The target was a stress-response A/B barrel domain-containing protein from Actinomycetes.

Target sequence: MIRHIAVIKLKPGCTPEQEQTFIDMVEDLVHHVDEIVSMSVGRSIGLDGSPTGAVALAADFANLADLNTYLTHPRHLAVSAYVAEIKETAMGADFEIERLEQA

Starting nanobody, numbered sequentially along the chain: QVQLVESGGALVQPGGSLRLSCAASGFTSDIFLMRWYRQAPGKEREWVAGMVVGFGGTSYEDSVKGRFTISRDDARNTVYLQMNSLKPEDTAVYYCNVLSDREYWGQGTQVTVSS

Computed backbone of the complex, before any changes:
Amino acid sequence: MIRHIAVIKLKPGCTPEQEQTFIDMVEDLVHHVDEIVSMSVGRSIGLDGSPTGAVALAADFANLADLNTYLTHPRHLAVSAYVAEIKETAMGADFEIERLEQA
Amino acid sequence: QVQLVESGGALVQPGGSLRLSCAASGFTSDIFLMRWYRQAPGKEREWVAGMVVGFGGTSYEDSVKGRFTISRDDARNTVYLQMNSLKPEDTAVYYCNVLSDREYWGQGTQVTVSS
Repeated sequence: MIRHIAVIKLKPGCTPEQEQTFIDMVEDLVHHVDEIVSMSVGRSIGLDGSPTGAVALAADFANLADLNTYLTHPRHLAVSAYVAEIKETAMGADFEIERLEQA
Repeated sequence: QVQLVESGGALVQPGGSLRLSCAASGFTSDIFLMRWYRQAPGKEREWVAGMVVGFGGTSYEDSVKGRFTISRDDARNTVYLQMNSLKPEDTAVYYCNVLSDREYWGQGTQVTVSS
């Protein structure tokens, strides 16, 4: 299982509509990209040490091939193109996970 | 066949206004983004404005923010760029860009802002 995470710091002038459009586009991916095992996206709540004015996402994939299918999907390319227009900076990571809560 | 046809480019005086149009036809896949780019003489093509189809988001390059407005006629698959308070530095060929199954470009329309 591969976990894909990203934190996107939005430009200071980014509007609530621009932010919500980005979130809605990411949520819509679940309905069109079967390779997504799970997806969570939301506004950073700005706890100590974390950025404000940011959107975070986490998505899980069965393997690297499925992650690559997601990354190259036309709908994901549209999300990436829109993010490039409204972001200040972004950071992300992809890593293998174990199901630590299997009972 | 996919076609993007820009129109509305003209010569205008500084402070003037223009509305550019881009008619999109021949698409068999969903259209996700509709955007405007421009290329001034001797410069690289640069992004100007964009909008997300099906959602409310728009975006603008900083130098045009507040002066340019992107909009769309959903019924006709046409995107517009309303350009107000035009300056000589807005002189460029303006290109329509559509992201669908892939990226598509129009042929461009010339805007010249000169006293």

All structures and binding effects described here were computed, and none was measured.

The first candidate carried Ser100→Arg in the nanobody's CDR3, where the serine only grazed the target's Pro74. Once arginine was in the sequence, predicted affinity was lower than for the starting design, which remained the incumbent. The longer side chain gained nothing, while the binder's Phe55 lost its packing against target Thr21, and Ser59 against target Glu85. These distant losses suggested a shift in the pose.

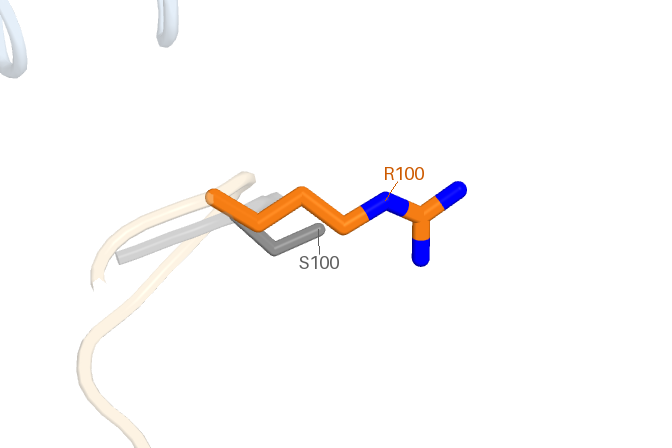
Ser100→Arg, with the old side chain gray and the new one orange; target residues, blue in the close-ups, are too distant to appear here. Only one of the repeated predictions is pictured each time, with dashes for its possible hydrogen bonds; the text goes by what most predictions agree on, which may be fewer bonds.

Phe55→Leu changed a CDR2 residue whose ring lay across Thr21, Asp24, Met25 and Asp28 on a target helix. With leucine in place, the target was predicted to be engaged far worse than by the incumbent. No reliable pose emerged. Leucine is also hydrophobic, but it probably could not replace the ring's broad, flat surface.

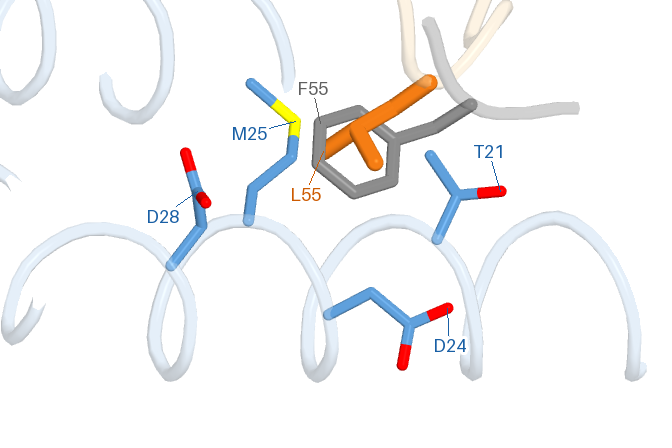
Phe55→Leu beside target Thr21, Asp24, Met25 and Asp28.

Phe55→Ala cut the same ring back to a methyl group. Predicted binding by this variant trailed the incumbent's badly. The nanobody again could not be placed with confidence, consistent with a need for substantial coverage of that helix.

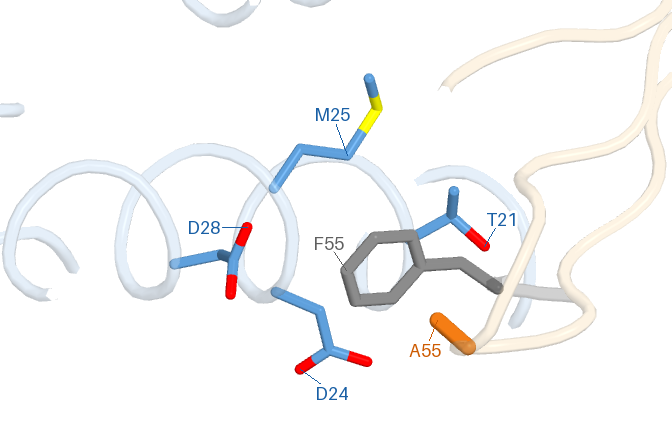
Phe55→Ala with target Thr21, Asp24, Met25 and Asp28.

In CDR1, Phe32→Leu replaced a ring resting against Pro74, Arg75 and Ala78 on another target helix. Once leucine was present, computed affinity was higher, and this candidate became the incumbent. Leu32 kept the same partners, although the binder's Phe55 no longer packed against target Thr21. The contacts did not explain the gain; perhaps the smaller side chain sat more comfortably there.

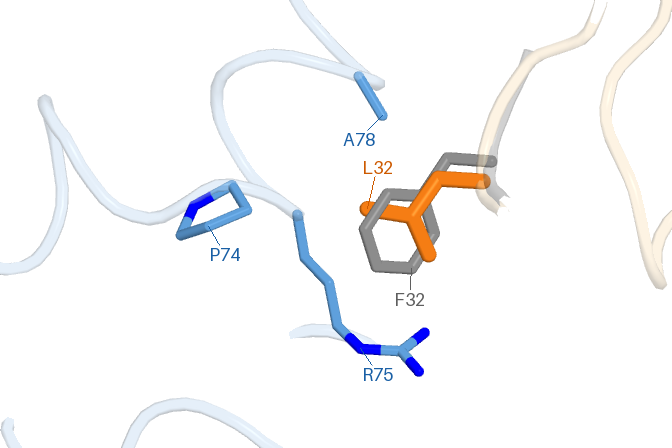
Phe32→Leu against target Pro74, Arg75 and Ala78.

Thr58→Glu altered a CDR2 residue whose backbone hydrogen-bonded to the target's Gln18. With glutamate in place, modelled engagement was worse than the incumbent's. The backbone bond survived, but the new carboxylate lay near target Glu17, making charge repulsion a likely cause.

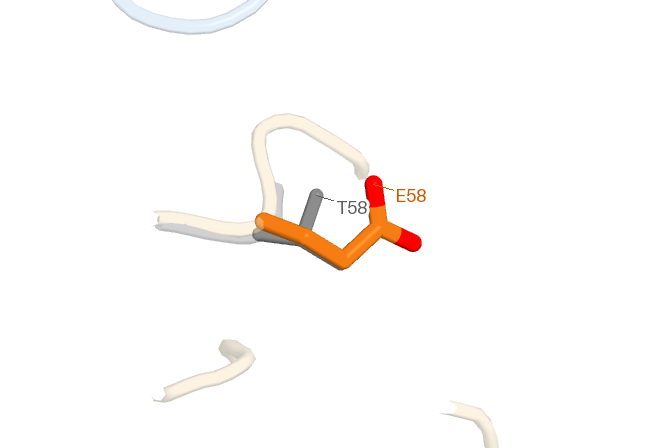
Thr58→Glu, with no target residue near enough to be drawn.

Phe55→Asn put a small amide in place of the ring, which in the incumbent covered target Asp24, Met25 and Asp28. Predicted binding fell far behind the incumbent's. There was no dependable pose, suggesting that hydrogen-bonding capacity could not make up for the lost aromatic surface.

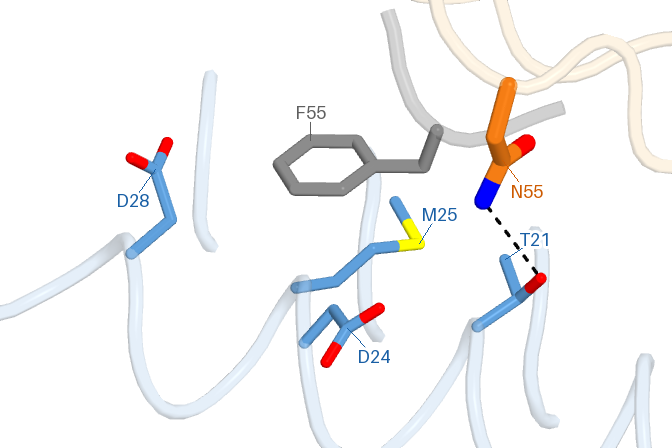
Phe55→Asn near target Thr21, Asp24, Met25 and Asp28.

Gly56→Asp added a side chain to a CDR2 position that just brushed target Thr21. Once aspartate was there, expected affinity was lower. Its own contact stayed marginal, while the binder's Leu32 lost its packing on target Ala78, and Val52 on target Thr21. The loop may have needed glycine's backbone freedom, or the charge may have been unwelcome near an acidic helix.

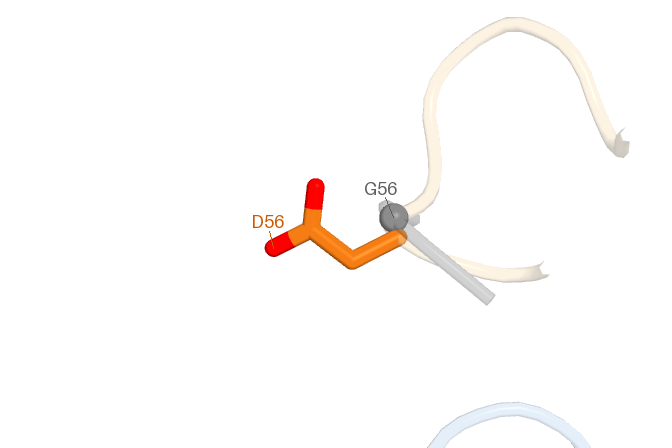
Gly56→Asp, with no target residue within drawing range.

Arg35→Lys exchanged one basic residue for another at the end of CDR1, where the arginine scarcely reached target Ala81. With lysine in place, the target was engaged less well in the model than by the incumbent. Lysine made the same glancing contact, so the interface offered no clear explanation.

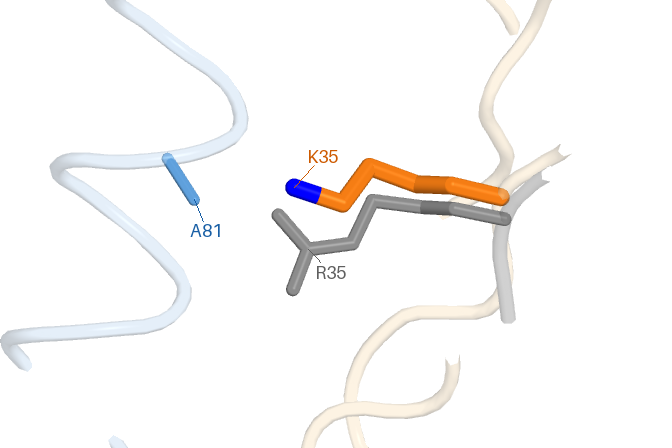
Arg35→Lys near target Ala81.

The next candidate combined Leu33→Tyr in CDR1, Phe55→Leu in CDR2 and Asp101→Leu in CDR3. On the target, Leu33 had packed against Ala78, Phe55 had covered Asp24, Met25 and Asp28, and Asp101 had skimmed Pro74. Predicted binding trailed the incumbent's by a wide margin, and no credible pose was found. Phe55→Leu had been damaging alone and may have sufficed, but the other mutations could not be judged separately.

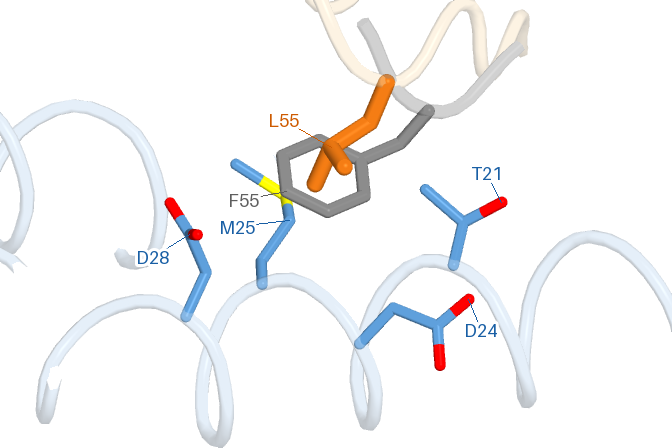
Phe55→Leu from the combined candidate, with target Thr21, Asp24, Met25 and Asp28.

Another combination brought together Phe55→Tyr, Gly57→Ala and Asp101→Glu. The phenylalanine lay on target Asp24, Met25 and Asp28, the CDR2 glycine was only fleetingly in contact with target Thr21 and Tyr82, and the aspartate grazed target Pro74. Once these mutations were in the sequence, predicted affinity was higher, and all three passed into the new incumbent. Tyr55 packed against Thr21, Asp24 and Met25, Ala57 settled against Gln18, Thr21 and Tyr82, and Glu101 stayed peripheral. Keeping a ring while filling a small gap with a methyl group was a plausible explanation, although no single mutation could be credited.

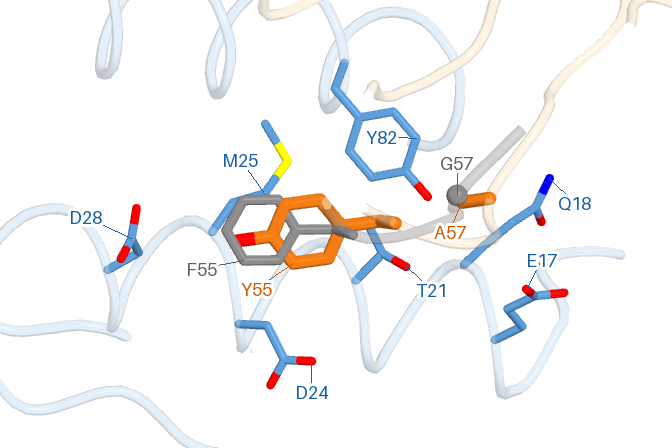
Phe55→Tyr and Gly57→Ala among target Glu17, Gln18, Thr21, Asp24, Met25, Asp28 and Tyr82.

Ala57→Leu enlarged the side chain nestled against target Gln18, Thr21 and Tyr82. With leucine in place, predicted engagement was much worse than the incumbent's. Leu57 kept those partners and also reached target Glu17, but the backbone hydrogen bond from the binder's Thr58 to Gln18 disappeared. The extra bulk probably propped the loop away from the helix.

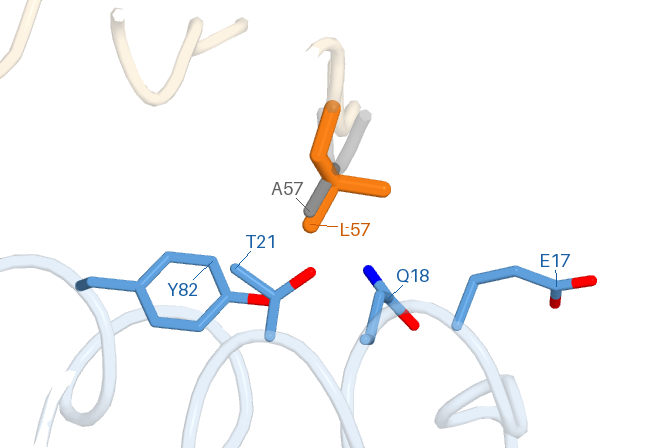
Ala57→Leu with target Glu17, Gln18, Thr21 and Tyr82.

Leu33→Val shortened the CDR1 side chain that packed against target Ala78. Computed binding lagged far behind the incumbent's. Valine still touched Ala78, but the binder's Val52 lost target Thr21 while Ser59 gained packing on target Glu85. The shorter, β-branched residue may have seated the nanobody differently.

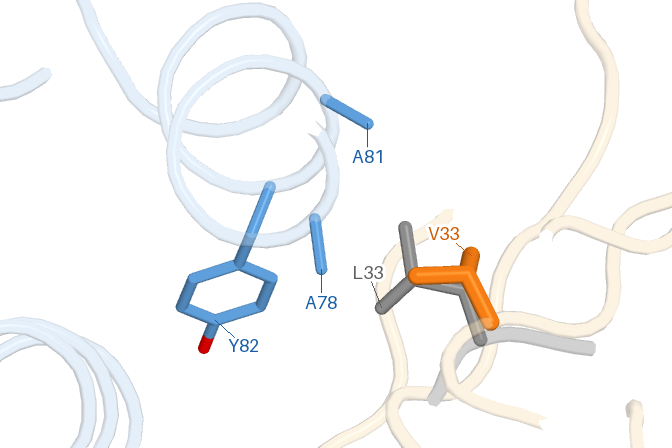
Leu33→Val near target Ala78, Ala81 and Tyr82.

Ser100→Asp introduced a negative charge at the serine that lay just within reach of target Pro74. Once it was in the sequence, predicted affinity dropped. Aspartate remained marginal, and the binder's Glu101 gained packing on Pro74 as Leu32 lost it. Since both charges had now been unfavorable, a small neutral residue seemed to suit this edge.

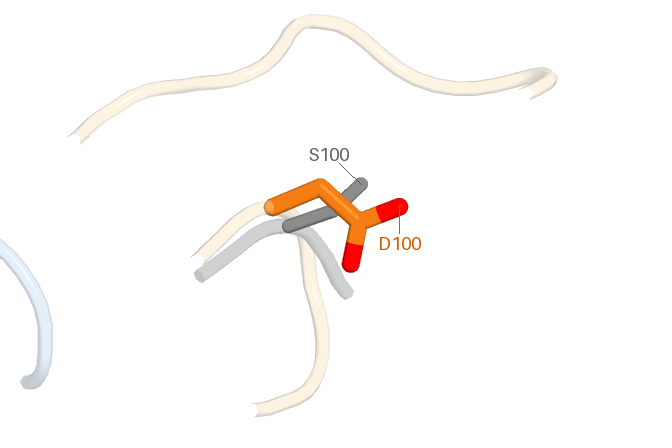
Ser100→Asp, with no target residue close enough to show.

Leu33→Gln offered target Ala78 a polar side chain in place of its leucine partner. With glutamine there, modelled engagement was far poorer than the incumbent's. Gln33 only brushed target Ala78, Ala81 and Tyr82, and the binder's Val52 and Ser59 changed contacts as they had with valine. An amide was presumably a poor match for this largely nonpolar patch.

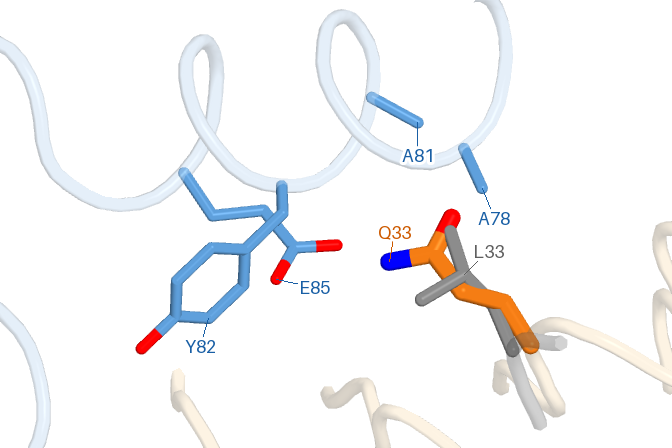
Leu33→Gln with target Ala78, Ala81, Tyr82 and Glu85.

Tyr55→Leu removed the binder's ring from target Thr21, Asp24 and Met25. Predicted binding fell well short of the incumbent's, by a large margin. A pose was obtained, but leucine packed only against Thr21. The loss of Asp24 and Met25 supported the idea that this position needed an aromatic ring's reach.

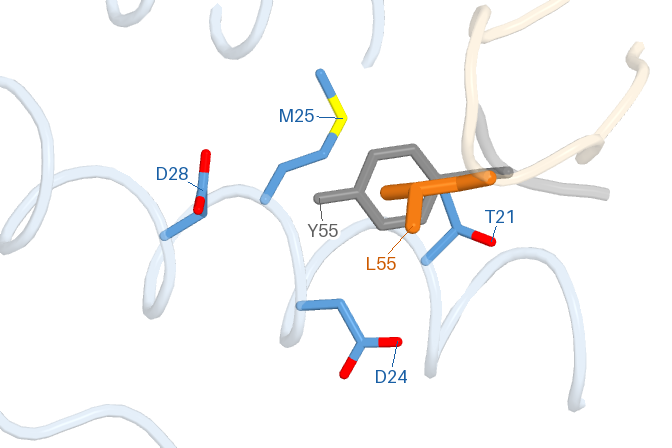
Tyr55→Leu beside target Thr21, Asp24, Met25 and Asp28.

Ser59→Tyr replaced a CDR2 serine that hydrogen-bonded to target Glu85. Once tyrosine was in the sequence, expected affinity rose, and the candidate took over as incumbent. The ring packed against target Tyr82, Glu85 and Ile86, while both the serine's hydrogen bond and that from the binder's framework Trp47 to Glu85 were lost. Burying more surface apparently outweighed these bonds, which water could readily replace.

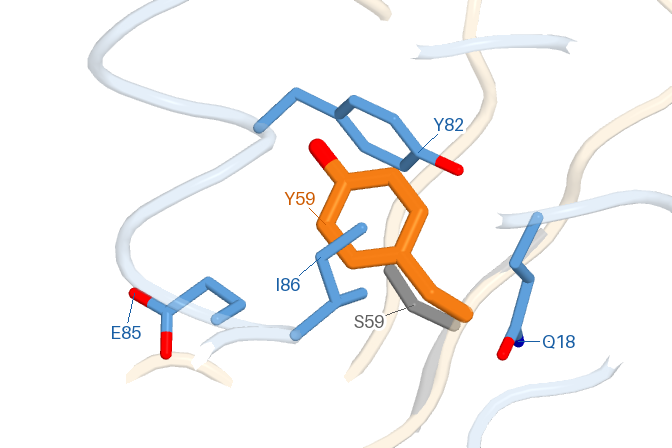
Ser59→Tyr with target Gln18, Tyr82, Glu85 and Ile86.

Leu33→Tyr, this time alone, put a ring where leucine met target Ala78. With tyrosine in place, the target was predicted to be engaged far worse than by the incumbent. No trustworthy pose resulted, possibly because the ring was too large. Together with valine and glutamine, this pointed to a site selective for both shape and hydrophobicity.

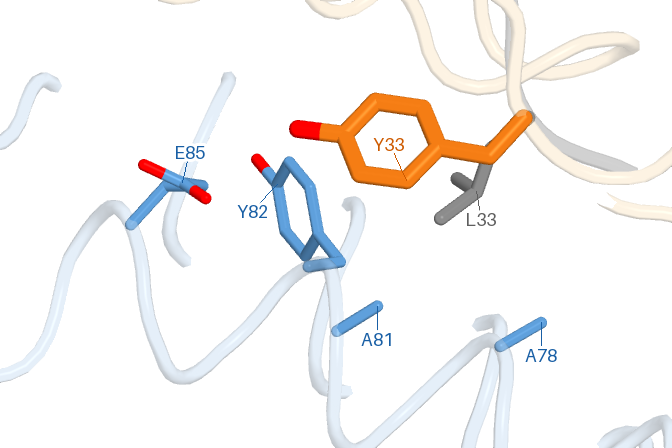
Leu33→Tyr near target Ala78, Ala81, Tyr82 and Glu85.

A further candidate combined Leu32→Tyr, Tyr59→Lys and Ser100→Thr. On the target, Leu32 had rested against Pro74, Arg75 and Ala78, Tyr59 against Tyr82, Glu85 and Ile86, and Ser100 very lightly against Pro74. Predicted binding trailed the incumbent's severely, and the pose was left uncertain. Restoring a ring at binder position 32 and removing one at 59 both ran against earlier gains, but the contributions could not be separated.

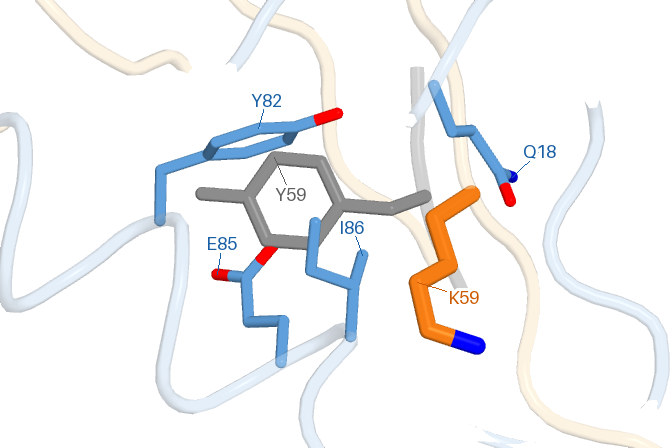
Tyr59→Lys from the combined candidate, with target Gln18, Tyr82, Glu85 and Ile86.

The best design therefore carried Phe32→Leu, Phe55→Tyr, Gly57→Ala, Ser59→Tyr and Asp101→Glu. It was predicted to bind far better than the starting nanobody, and its interface was modelled with confidence.

Final sequence: QVQLVESGGALVQPGGSLRLSCAASGFTSDILLMRWYRQAPGKEREWVAGMVVGYGATYYEDSVKGRFTISRDDARNTVYLQMNSLKPEDTAVYYCNVLSEREYWGQGTQVTVSS

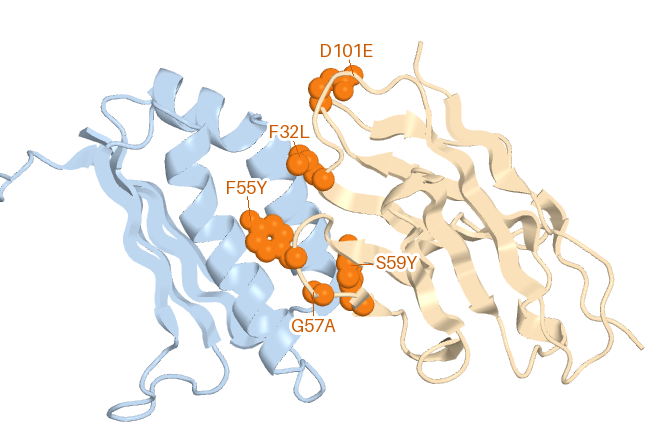
The final complex, with the target pale blue, the binder pale orange and the side chains that differ from the start as orange spheres.

Overall, the predictions favored closely fitted packing across the target's helices, carried mainly by CDR1 and CDR2. They called for an aromatic ring at binder position 55 over target Thr21, Asp24 and Met25, and tyrosine at 59 against Tyr82, Glu85 and Ile86. Between these, binder position 57 suited a small residue such as alanine, leaving Thr58's backbone able to bond to target Gln18. Leucine was preferred at binder position 32, against target Pro74, Arg75 and Ala78, and strongly so at 33, against Ala78. The binder's Asp30 salt bridge to Arg75 and the packing of Trp47, Val52 and Leu99 completed the interface, although these residues were never varied.

The predictions argued against losing the ring at binder position 55, adding bulk at 57, or putting a shorter, polar or aromatic residue at 33. They also disfavored acidic residues at 56 and 58, either charge at 100, and lysine in place of Arg35.